# Side-chain swaps in a minibinder for a chagasin-domain protein

The target is a proteinase inhibitor I42 chagasin domain-containing protein from Actinomycetes, possibly a single domain of it: MAEVQVTDSGRVTSRVGDTVVVRLPENAATGYVWSVASLGDGLLLEEDSGSPVGSLSGGAPGEHVVRVQAEEPGTWHIDLQLARGWEAGPAEEKRITVEVS

The starting design is a helical minibinder of 92 residues: SARNAVIQQYQLIKYLLSYLGHLIGVGDLRRFRRKFRVLRRQLRRARRMLLGARFPPGTSAARKARFIRRQMRILRRLIRQARRVLRRALRQ

Predicted structure:
């Protein structure tokens, strides 16, 4: 089992049992939060953590971490959106393509 | 897929709670703060159970399906509760 680190949209390769770790900058004080919009069927969401929902004012920027286990061979996608929960449409979107062997 | 459906429900309740928290903050809806905190705690508990449950190699499909159905039931209940609170808050 290995961990594959990802910080932006792109393509990564992995084997079944590997974990893909997505790290994205996030400042919850702005109200913008990353979330998983969709996940390929061969992937399992293991972790989705960042600033608490409805969170504090605070100046320090943080990091949103998403961990995804590769469960099945194939080409799968992790789709992520940066949005405020009360606004239409995301401010940013990212897609990670995971090639699992 | 059943797993992607669970993820979508989890993201939906996250958005509903974010919206409710915003309304409480800007709308001076103090009487909903307790209900909001209860829903947040229940979501945190459900999240820990969902995201912390790695299946050992060899876990049967039936056992995985049973776990997913249980998480789906929990999430659907939370969504119903959050929607009820949100409807009442919007009627203020």
């Amino acid at each position: 089992m290995a961990e594959v680190q990802v910080t932006d949209s792109g393509r990564v390769t992995s084997r079944v049992g590997d974990t893909v770790v997505v790290r994205l900058p996030e400042n919850a004080a702005t109200g913008y939060v990353w979330s998983v919009a969709s996940l390929g069927d061969g992937l399992l969401l293991e972790e989705d953590s960042g600033s608490p929902v409805g969170s504090l004012s605070g100046g320090a920027p943080g990091e949103h971490v998403v961990r995804v286990q590769a469960e099945e061979p194939g080409t799968w996608h992790i789709d992520l959106q940066l949005a405020r929960g009360w606004e239409a449409g995301p401010a940013e979107e990212k897609r990670i393509t995971v090639e699992v062997s | 897929s059943a797993r992607n459906a669970v993820i979508q429900q989890y993201q939906l309740i996250k958005y509903l709670l974010s919206y409710l928290g915003h309304l409480i903050g800007v709308g001076d809806l103090r009487r909903f703060r307790r209900k909001f905190r209860v829903l947040r705690r229940q979501l945190r508990r459900a999240r820990r159970m969902l995201l912390g449950a790695r299946f050992p190699p060899g876990t049967s499909a039936a056992r995985k399906a049973r776990f997913i159905r249980r998480q789906m039931r929990i999430l659907r209940r939370l969504i119903r509760q959050a929607r009820r609170v949100l409807r009442r808050a919007l009627r203020q």

The target site centres on strands Val33–Leu39 and Leu43–Ser49, which mix hydrophobic, small polar and acidic side chains. It extends to His64, Gln69 and Gln81, a helical turn at Ala28–Thr30, and loops bearing Asp41, Glu71, Glu72, Gly85 and Trp86.

Every structure and binding verdict here comes from computation, not experiment. Each variant swaps residues in the reference, meaning the best binder design so far.

## Variant 1

What does p.Tyr19Phe, in helix 1, do to the starting design?

The variant is expected to be a weaker binder. The swap keeps the aromatic ring and removes its hydroxyl, but neither design can be placed reliably on the target, so contacts cannot explain the loss.

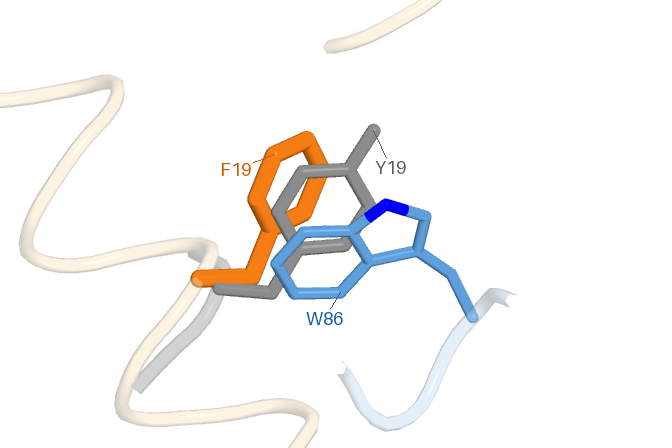
The p.Tyr19Phe swap near target Trp86, with the old binder laid onto the new pose, the old side chain gray, the new one orange and the target blue. Dashes in these pictures mark polar contacts in a single prediction; only those that persist from model to model count as bonds in the text.

## Variant 2

How does p.Tyr10Arg in helix 1 fare alongside p.Gln81Lys in helix 3?

By the model, this variant is less likely to bind. Both swaps add positive charge, yet the binder still finds no settled position on this partly acidic target. Neither is kept.

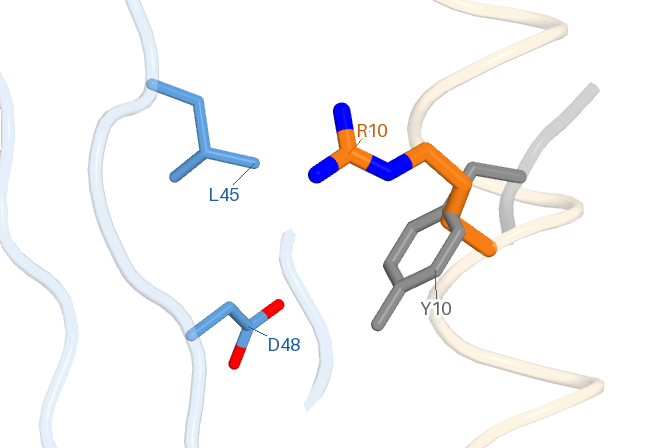
The p.Tyr10Arg swap with target Leu45 and Asp48.

## Variant 3

What if helix 2 takes p.Arg47Leu and p.Leu51Asn?

A weaker binder is expected. One position trades charge for a hydrophobic side chain, while the other becomes polar. With no dependable pose, the cause stays open.

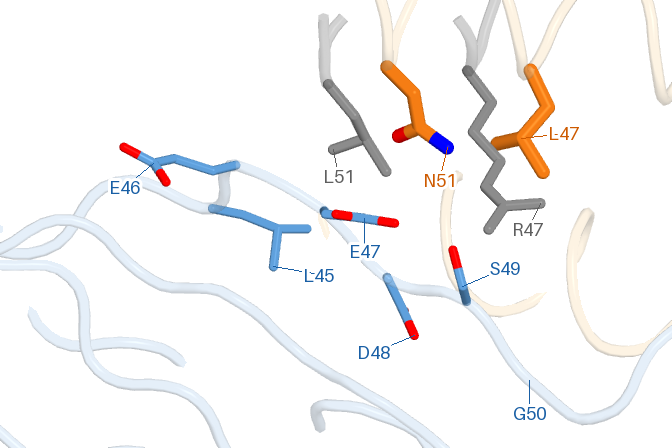
The p.Arg47Leu and p.Leu51Asn swaps with target Leu45 through Gly50.

## Variant 4

What follows from p.Gln11Leu in helix 1?

Binding becomes less likely, according to the model. Leucine cannot form the side-chain hydrogen bonds that glutamine can, but both poses are too uncertain to identify a lost partner.

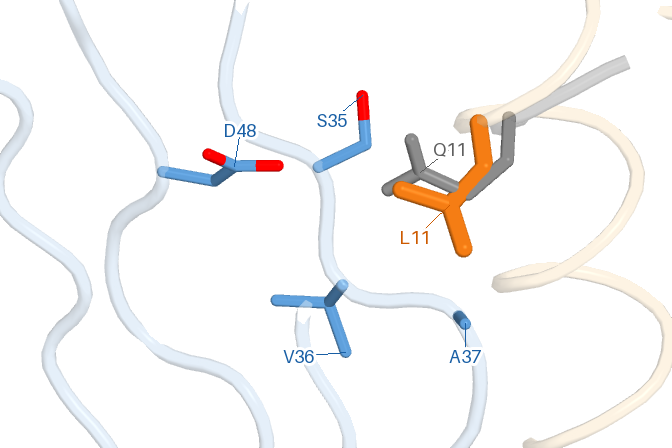
The p.Gln11Leu swap with target Ser35, Val36, Ala37 and Asp48.

## Variant 5

How do p.Tyr15Glu and p.His22Tyr, both in helix 1, affect the design?

The pair is expected to make a weaker binder. An aromatic ring gives way to an acid, and a histidine to a larger ring. Placement remains unresolved, and the effects cannot be separated.

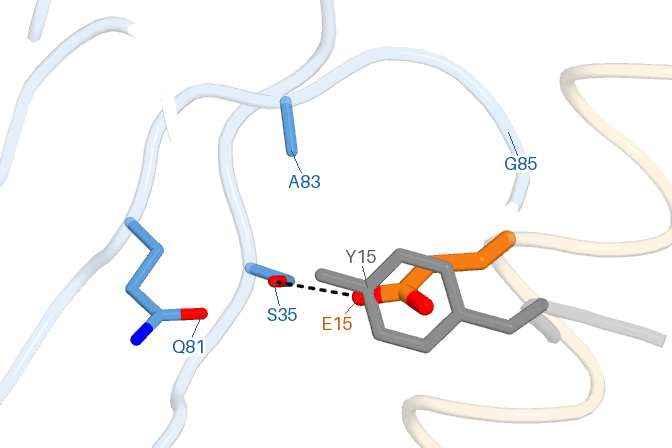
The p.Tyr15Glu swap with target Ser35, Gln81, Ala83 and Gly85.

## Variant 6

What happens when helix 1 receives p.Arg3Asp and p.Tyr10Ile?

The model rates this variant less likely to bind, and the start remains the reference. Reversing the charge at binder position 3 could be unfavorable near target acids, but no reliable pose supports that inference, and position 10 changes too.

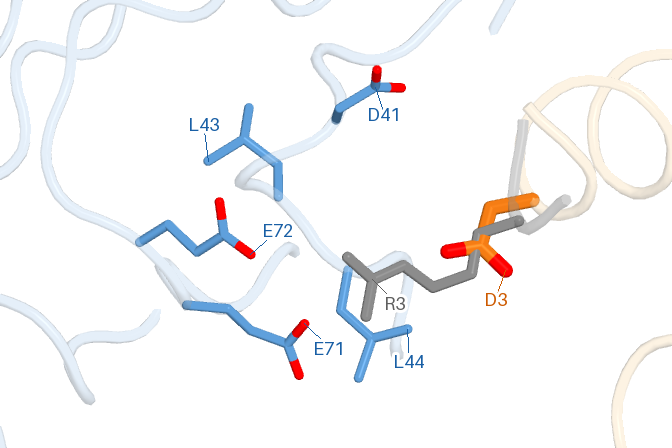
The p.Arg3Asp swap with target Asp41, Glu71 and Glu72.

## Variant 7

Where does p.Gly25Arg, in helix 1, leave the design?

It is expected to be a stronger binder and becomes the reference. The complex now has a defined pose, in which binder Arg25 hydrogen-bonds to the backbone of target Ala29 and Ser55 and rests against target Leu56. Glycine has no side chain to offer these partners. Arginine's reach, and perhaps its greater preference for helices, plausibly explains the gain.

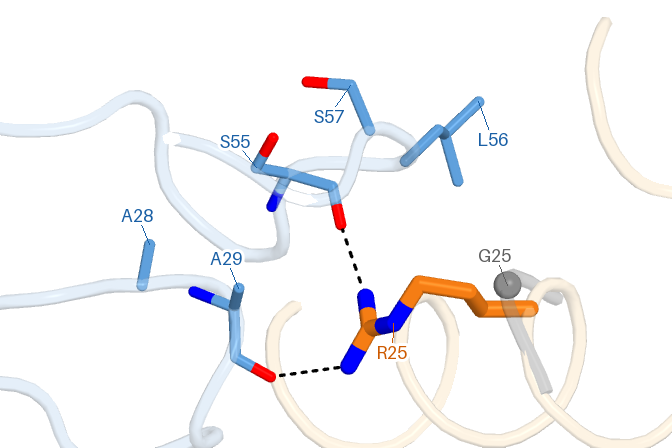
The p.Gly25Arg swap with target Ala29, Ser55 and Leu56, the old binder laid onto the new pose.

## Variant 8

With binder Arg25 carried forward, what does p.Arg70Ala do in helix 3?

Predicted binding is about the same, so the reference stands. Neither arginine nor alanine keeps a consistent contact here, which fits the result. Elsewhere, binder Arg25 loses its hydrogen bond to target Ala29 at no evident cost.

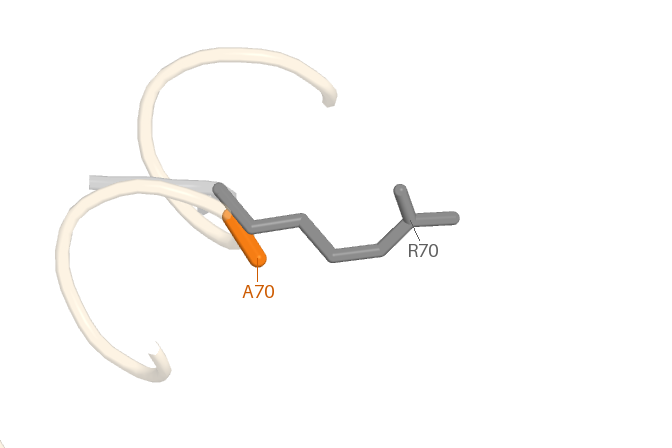
The p.Arg70Ala swap, with no target residue near enough to draw.

## Variant 9

How does the design respond to p.Arg54Gln in a binder loop?

It is far less likely to bind, by the model. Binder Arg54 lies against target Leu44, forms a salt bridge with target Glu46 and hydrogen-bonds to target Gln69. With glutamine, the pose becomes uncertain. The shorter, neutral side chain cannot form that salt bridge, which probably helps anchor this arrangement.

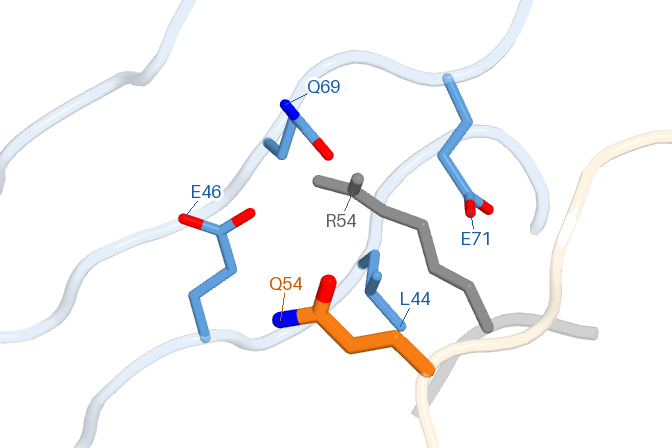
The p.Arg54Gln variant laid onto the earlier pose, with target Leu44, Glu46 and Gln69.

## Variant 10

What is the effect of p.Ile24Ala in helix 1?

A much weaker binder is expected. Binder Ile24 sits against target Leu56, whereas the alanine variant has no reliable placement. A lone methyl group is probably too small to maintain that hydrophobic contact.

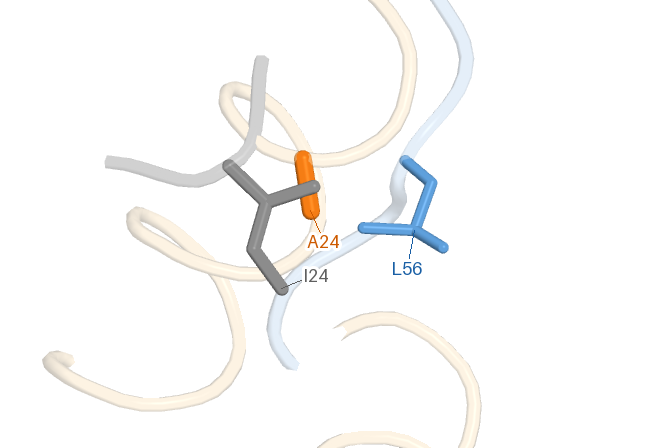
The p.Ile24Ala variant laid onto the earlier pose, with target Leu56.

## Variant 11

What comes of combining p.Asn4Thr in helix 1 with p.Phe36Ser in helix 2?

The model makes binding far less likely. In the reference, binder Asn4 touches target Ser38 and Leu39 and hydrogen-bonds to the latter's backbone, while binder Phe36 meets target Gly54 and Leu56. The variant has no settled pose. Threonine's shorter reach, the missing aromatic ring, or both could be responsible.

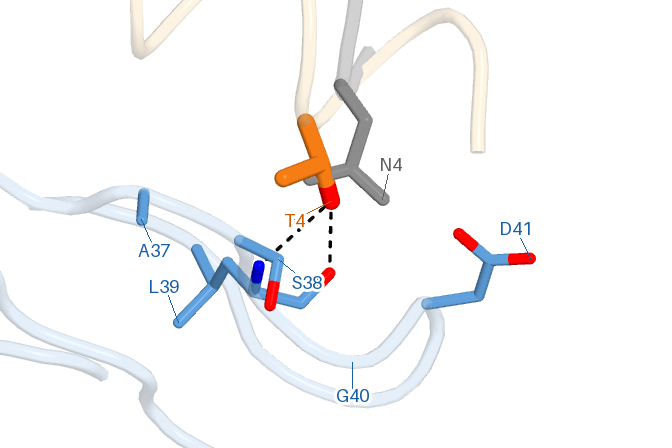
The p.Asn4Thr swap with target Ala37 through Asp41.

## Variant 12

How does p.Ile24Leu, in helix 1, compare with the reference?

It is expected to be a weaker binder, so isoleucine stays. Leucine still meets target Leu56, and the contacts alone do not explain the drop. Given the larger loss with alanine, this position seems to favor both hydrophobic bulk and isoleucine's particular branching.

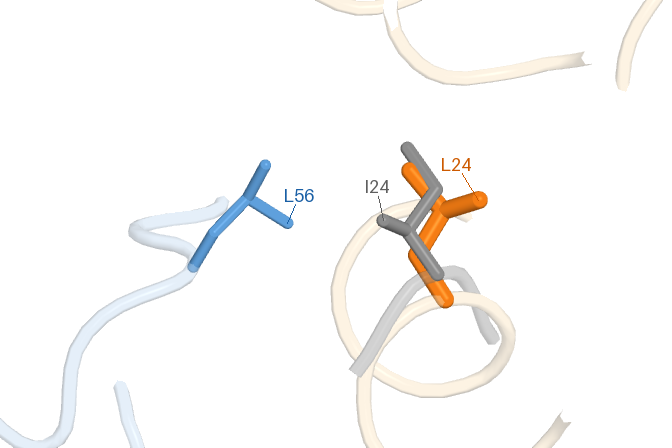
The p.Ile24Leu swap with target Leu56.

## Variant 13

What do p.Arg3Lys and p.Tyr10Phe do together in helix 1?

This variant is expected to be a much stronger binder, and both swaps pass into the new reference. Binder Lys3 keeps arginine's salt bridge to target Glu71 and hydrogen bond to the target Leu43 backbone, and also reaches the backbone of target Asp41. Binder Tyr10 leans on target Asp48, whereas its replacement only grazes target Leu45.

The pose also shifts. Binder Gln11 leaves target Val36 and Asp48 to touch target Ala37 and hydrogen-bond to target Gln81. Binder Lys14 gains contact with target Ser35, and binder Ile7 loses target Leu45. The benefit may come from this reseating of helix 1, and neither swap can be credited alone.

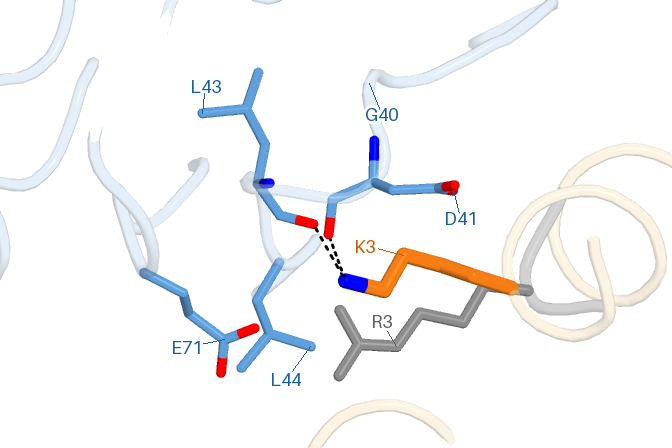
The p.Arg3Lys swap with target Asp41, Leu43 and Glu71.

## Variant 14

In this pose, what does p.Arg70Lys do in helix 3?

The variant is about as likely to bind, by the model, and is not adopted. Binder Arg70 now lies against target Glu46, and lysine preserves both the contact and the charge. Binder Arg63 gains a hydrogen bond to the target Glu71 backbone and binder Val85 meets target Val53, without a clear benefit.

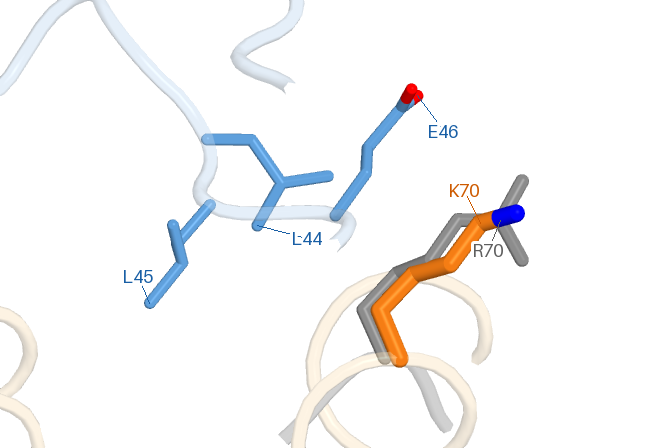
The p.Arg70Lys swap with target Leu44, Leu45 and Glu46.

## Variant 15

What about p.Arg70Phe at the same position?

Expected binding is essentially unchanged, and arginine stays. The ring touches target Leu44 and Gln69 as well as Glu46. Binder Arg63 again bonds to the target Glu71 backbone, and binder Arg84 meets target Pro52. Position 70 appears tolerant, and added contacts need not improve a prediction.

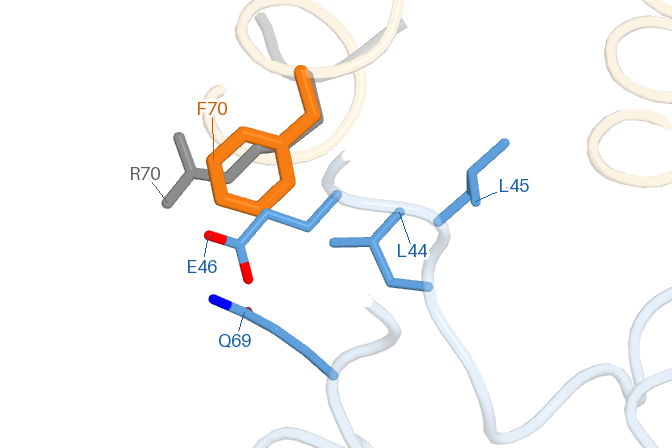
The p.Arg70Phe swap with target Leu44, Glu46 and Gln69.

## Variant 16

How does p.Ile7Val in helix 1 fare with p.Arg77Asn in helix 3?

The result is expected to be a far weaker binder. In the reference, binder Ile7 nestles against target Val36 and Leu39, and binder Arg77 against target Ser49. With both side chains shortened, no dependable pose remains. Lost packing is a plausible cause, though either swap could dominate.

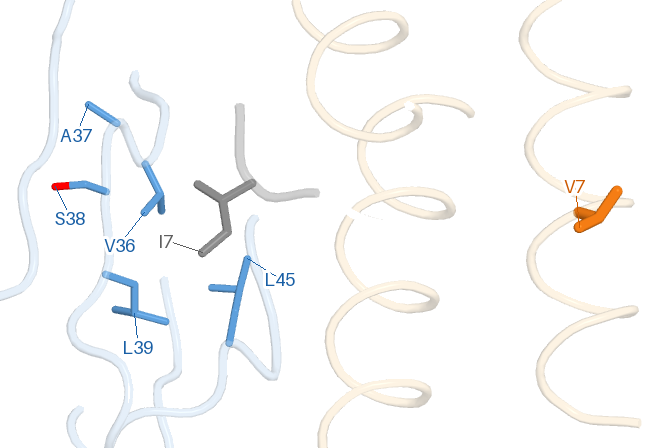
The p.Ile7Val swap with target Val36, Leu39 and Leu45, the variant laid onto the earlier pose.

## Variant 17

What changes with p.Lys14Tyr and p.Tyr19Ala in helix 1?

The modelled likelihood of binding stays about level, and the reference is retained. Binder Lys14 forms a salt bridge with target Asp48, touches target Ser35, and hydrogen-bonds to target His64 and the target Trp34 backbone. Tyrosine instead bonds to the backbone of target Asp48 and Gly50 and lies against target Asp48 and His64. Binder Ala19 keeps target Gly85 but loses target Trp86.

Elsewhere, binder Arg25, Ile74 and Val85 gain contacts with target Ala29, Asp48 and Val53, respectively. Gains may offset losses, so neither swap is shown to be neutral alone.

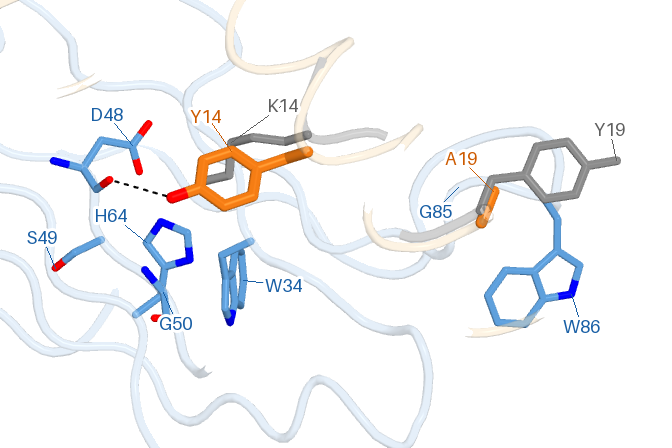
The p.Lys14Tyr and p.Tyr19Ala swaps with target Trp34, Asp48, Gly50, His64, Gly85 and Trp86.

## Variant 18

What does p.Gln71Arg do in helix 3?

By the model, the variant is less likely to bind. Binder Gln71 hydrogen-bonds to the target Leu45 backbone, while arginine only brushes target Leu44 and Leu45. Binder Lys3 also loses its bond to target Leu43. New contacts from binder Arg84 to target Pro52 and binder Arg88 to target Ser55 do not compensate. The shorter amide apparently fits this strand better.

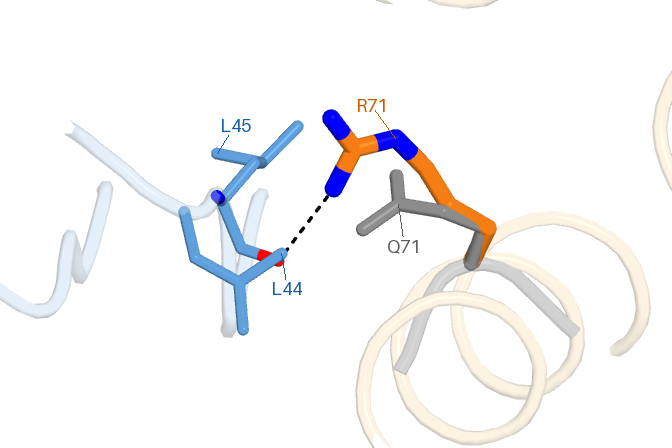
The p.Gln71Arg swap with target Leu44 and Leu45.

## The best design and what the target favors

Variant 13 is best overall, carrying p.Arg3Lys, p.Tyr10Phe and p.Gly25Arg. It is expected to be a much stronger binder than the start, and its interface is predicted with confidence.

Its sequence is: SAKNAVIQQFQLIKYLLSYLGHLIRVGDLRRFRRKFRVLRRQLRRARRMLLGARFPPGTSAARKARFIRRQMRILRRLIRQARRVLRRALRQ

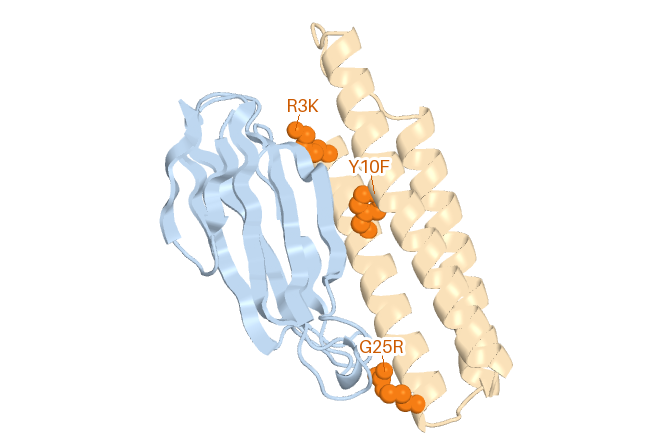
The whole final complex, with the target pale blue, the binder pale orange and side chains that differ from the start as orange spheres.

The predictions favor an interface carried by binder helices 1 and 3. On helix 1, they favor Lys3 and Phe10 as a pair, with the positive charge near target Glu71. Binder Asn4 supplies an amide for the target Leu39 backbone, and binder Ile7 supplies hydrophobic bulk for target Val36 and Leu39, though each is tested only in a double swap. Polar binder Gln11 bonds to target Ser35 and Gln81, while binder Tyr15, Ser18, Tyr19 and His22 cover the target's Gly85–Trp86 loop.

On helix 3, the predictions favor glutamine at position 71 for the target Leu45 backbone. Binder Arg63 and Arg66 pair with target Glu72 and Glu71, and hydrophobic binder Phe67 and Ile74 meet target Leu44 and Leu45. Binder position 70 accepts varied side chains.

Binder Ile24, Arg25 and Arg54 are also favored, although their evidence predates the pose shift and they are not among the final design's contacts. The predictions argue against trimming binder Ile24 or Arg54, replacing the amides at binder positions 11 and 71, or assuming that extra positive charge or extra contacts will help wherever they are placed.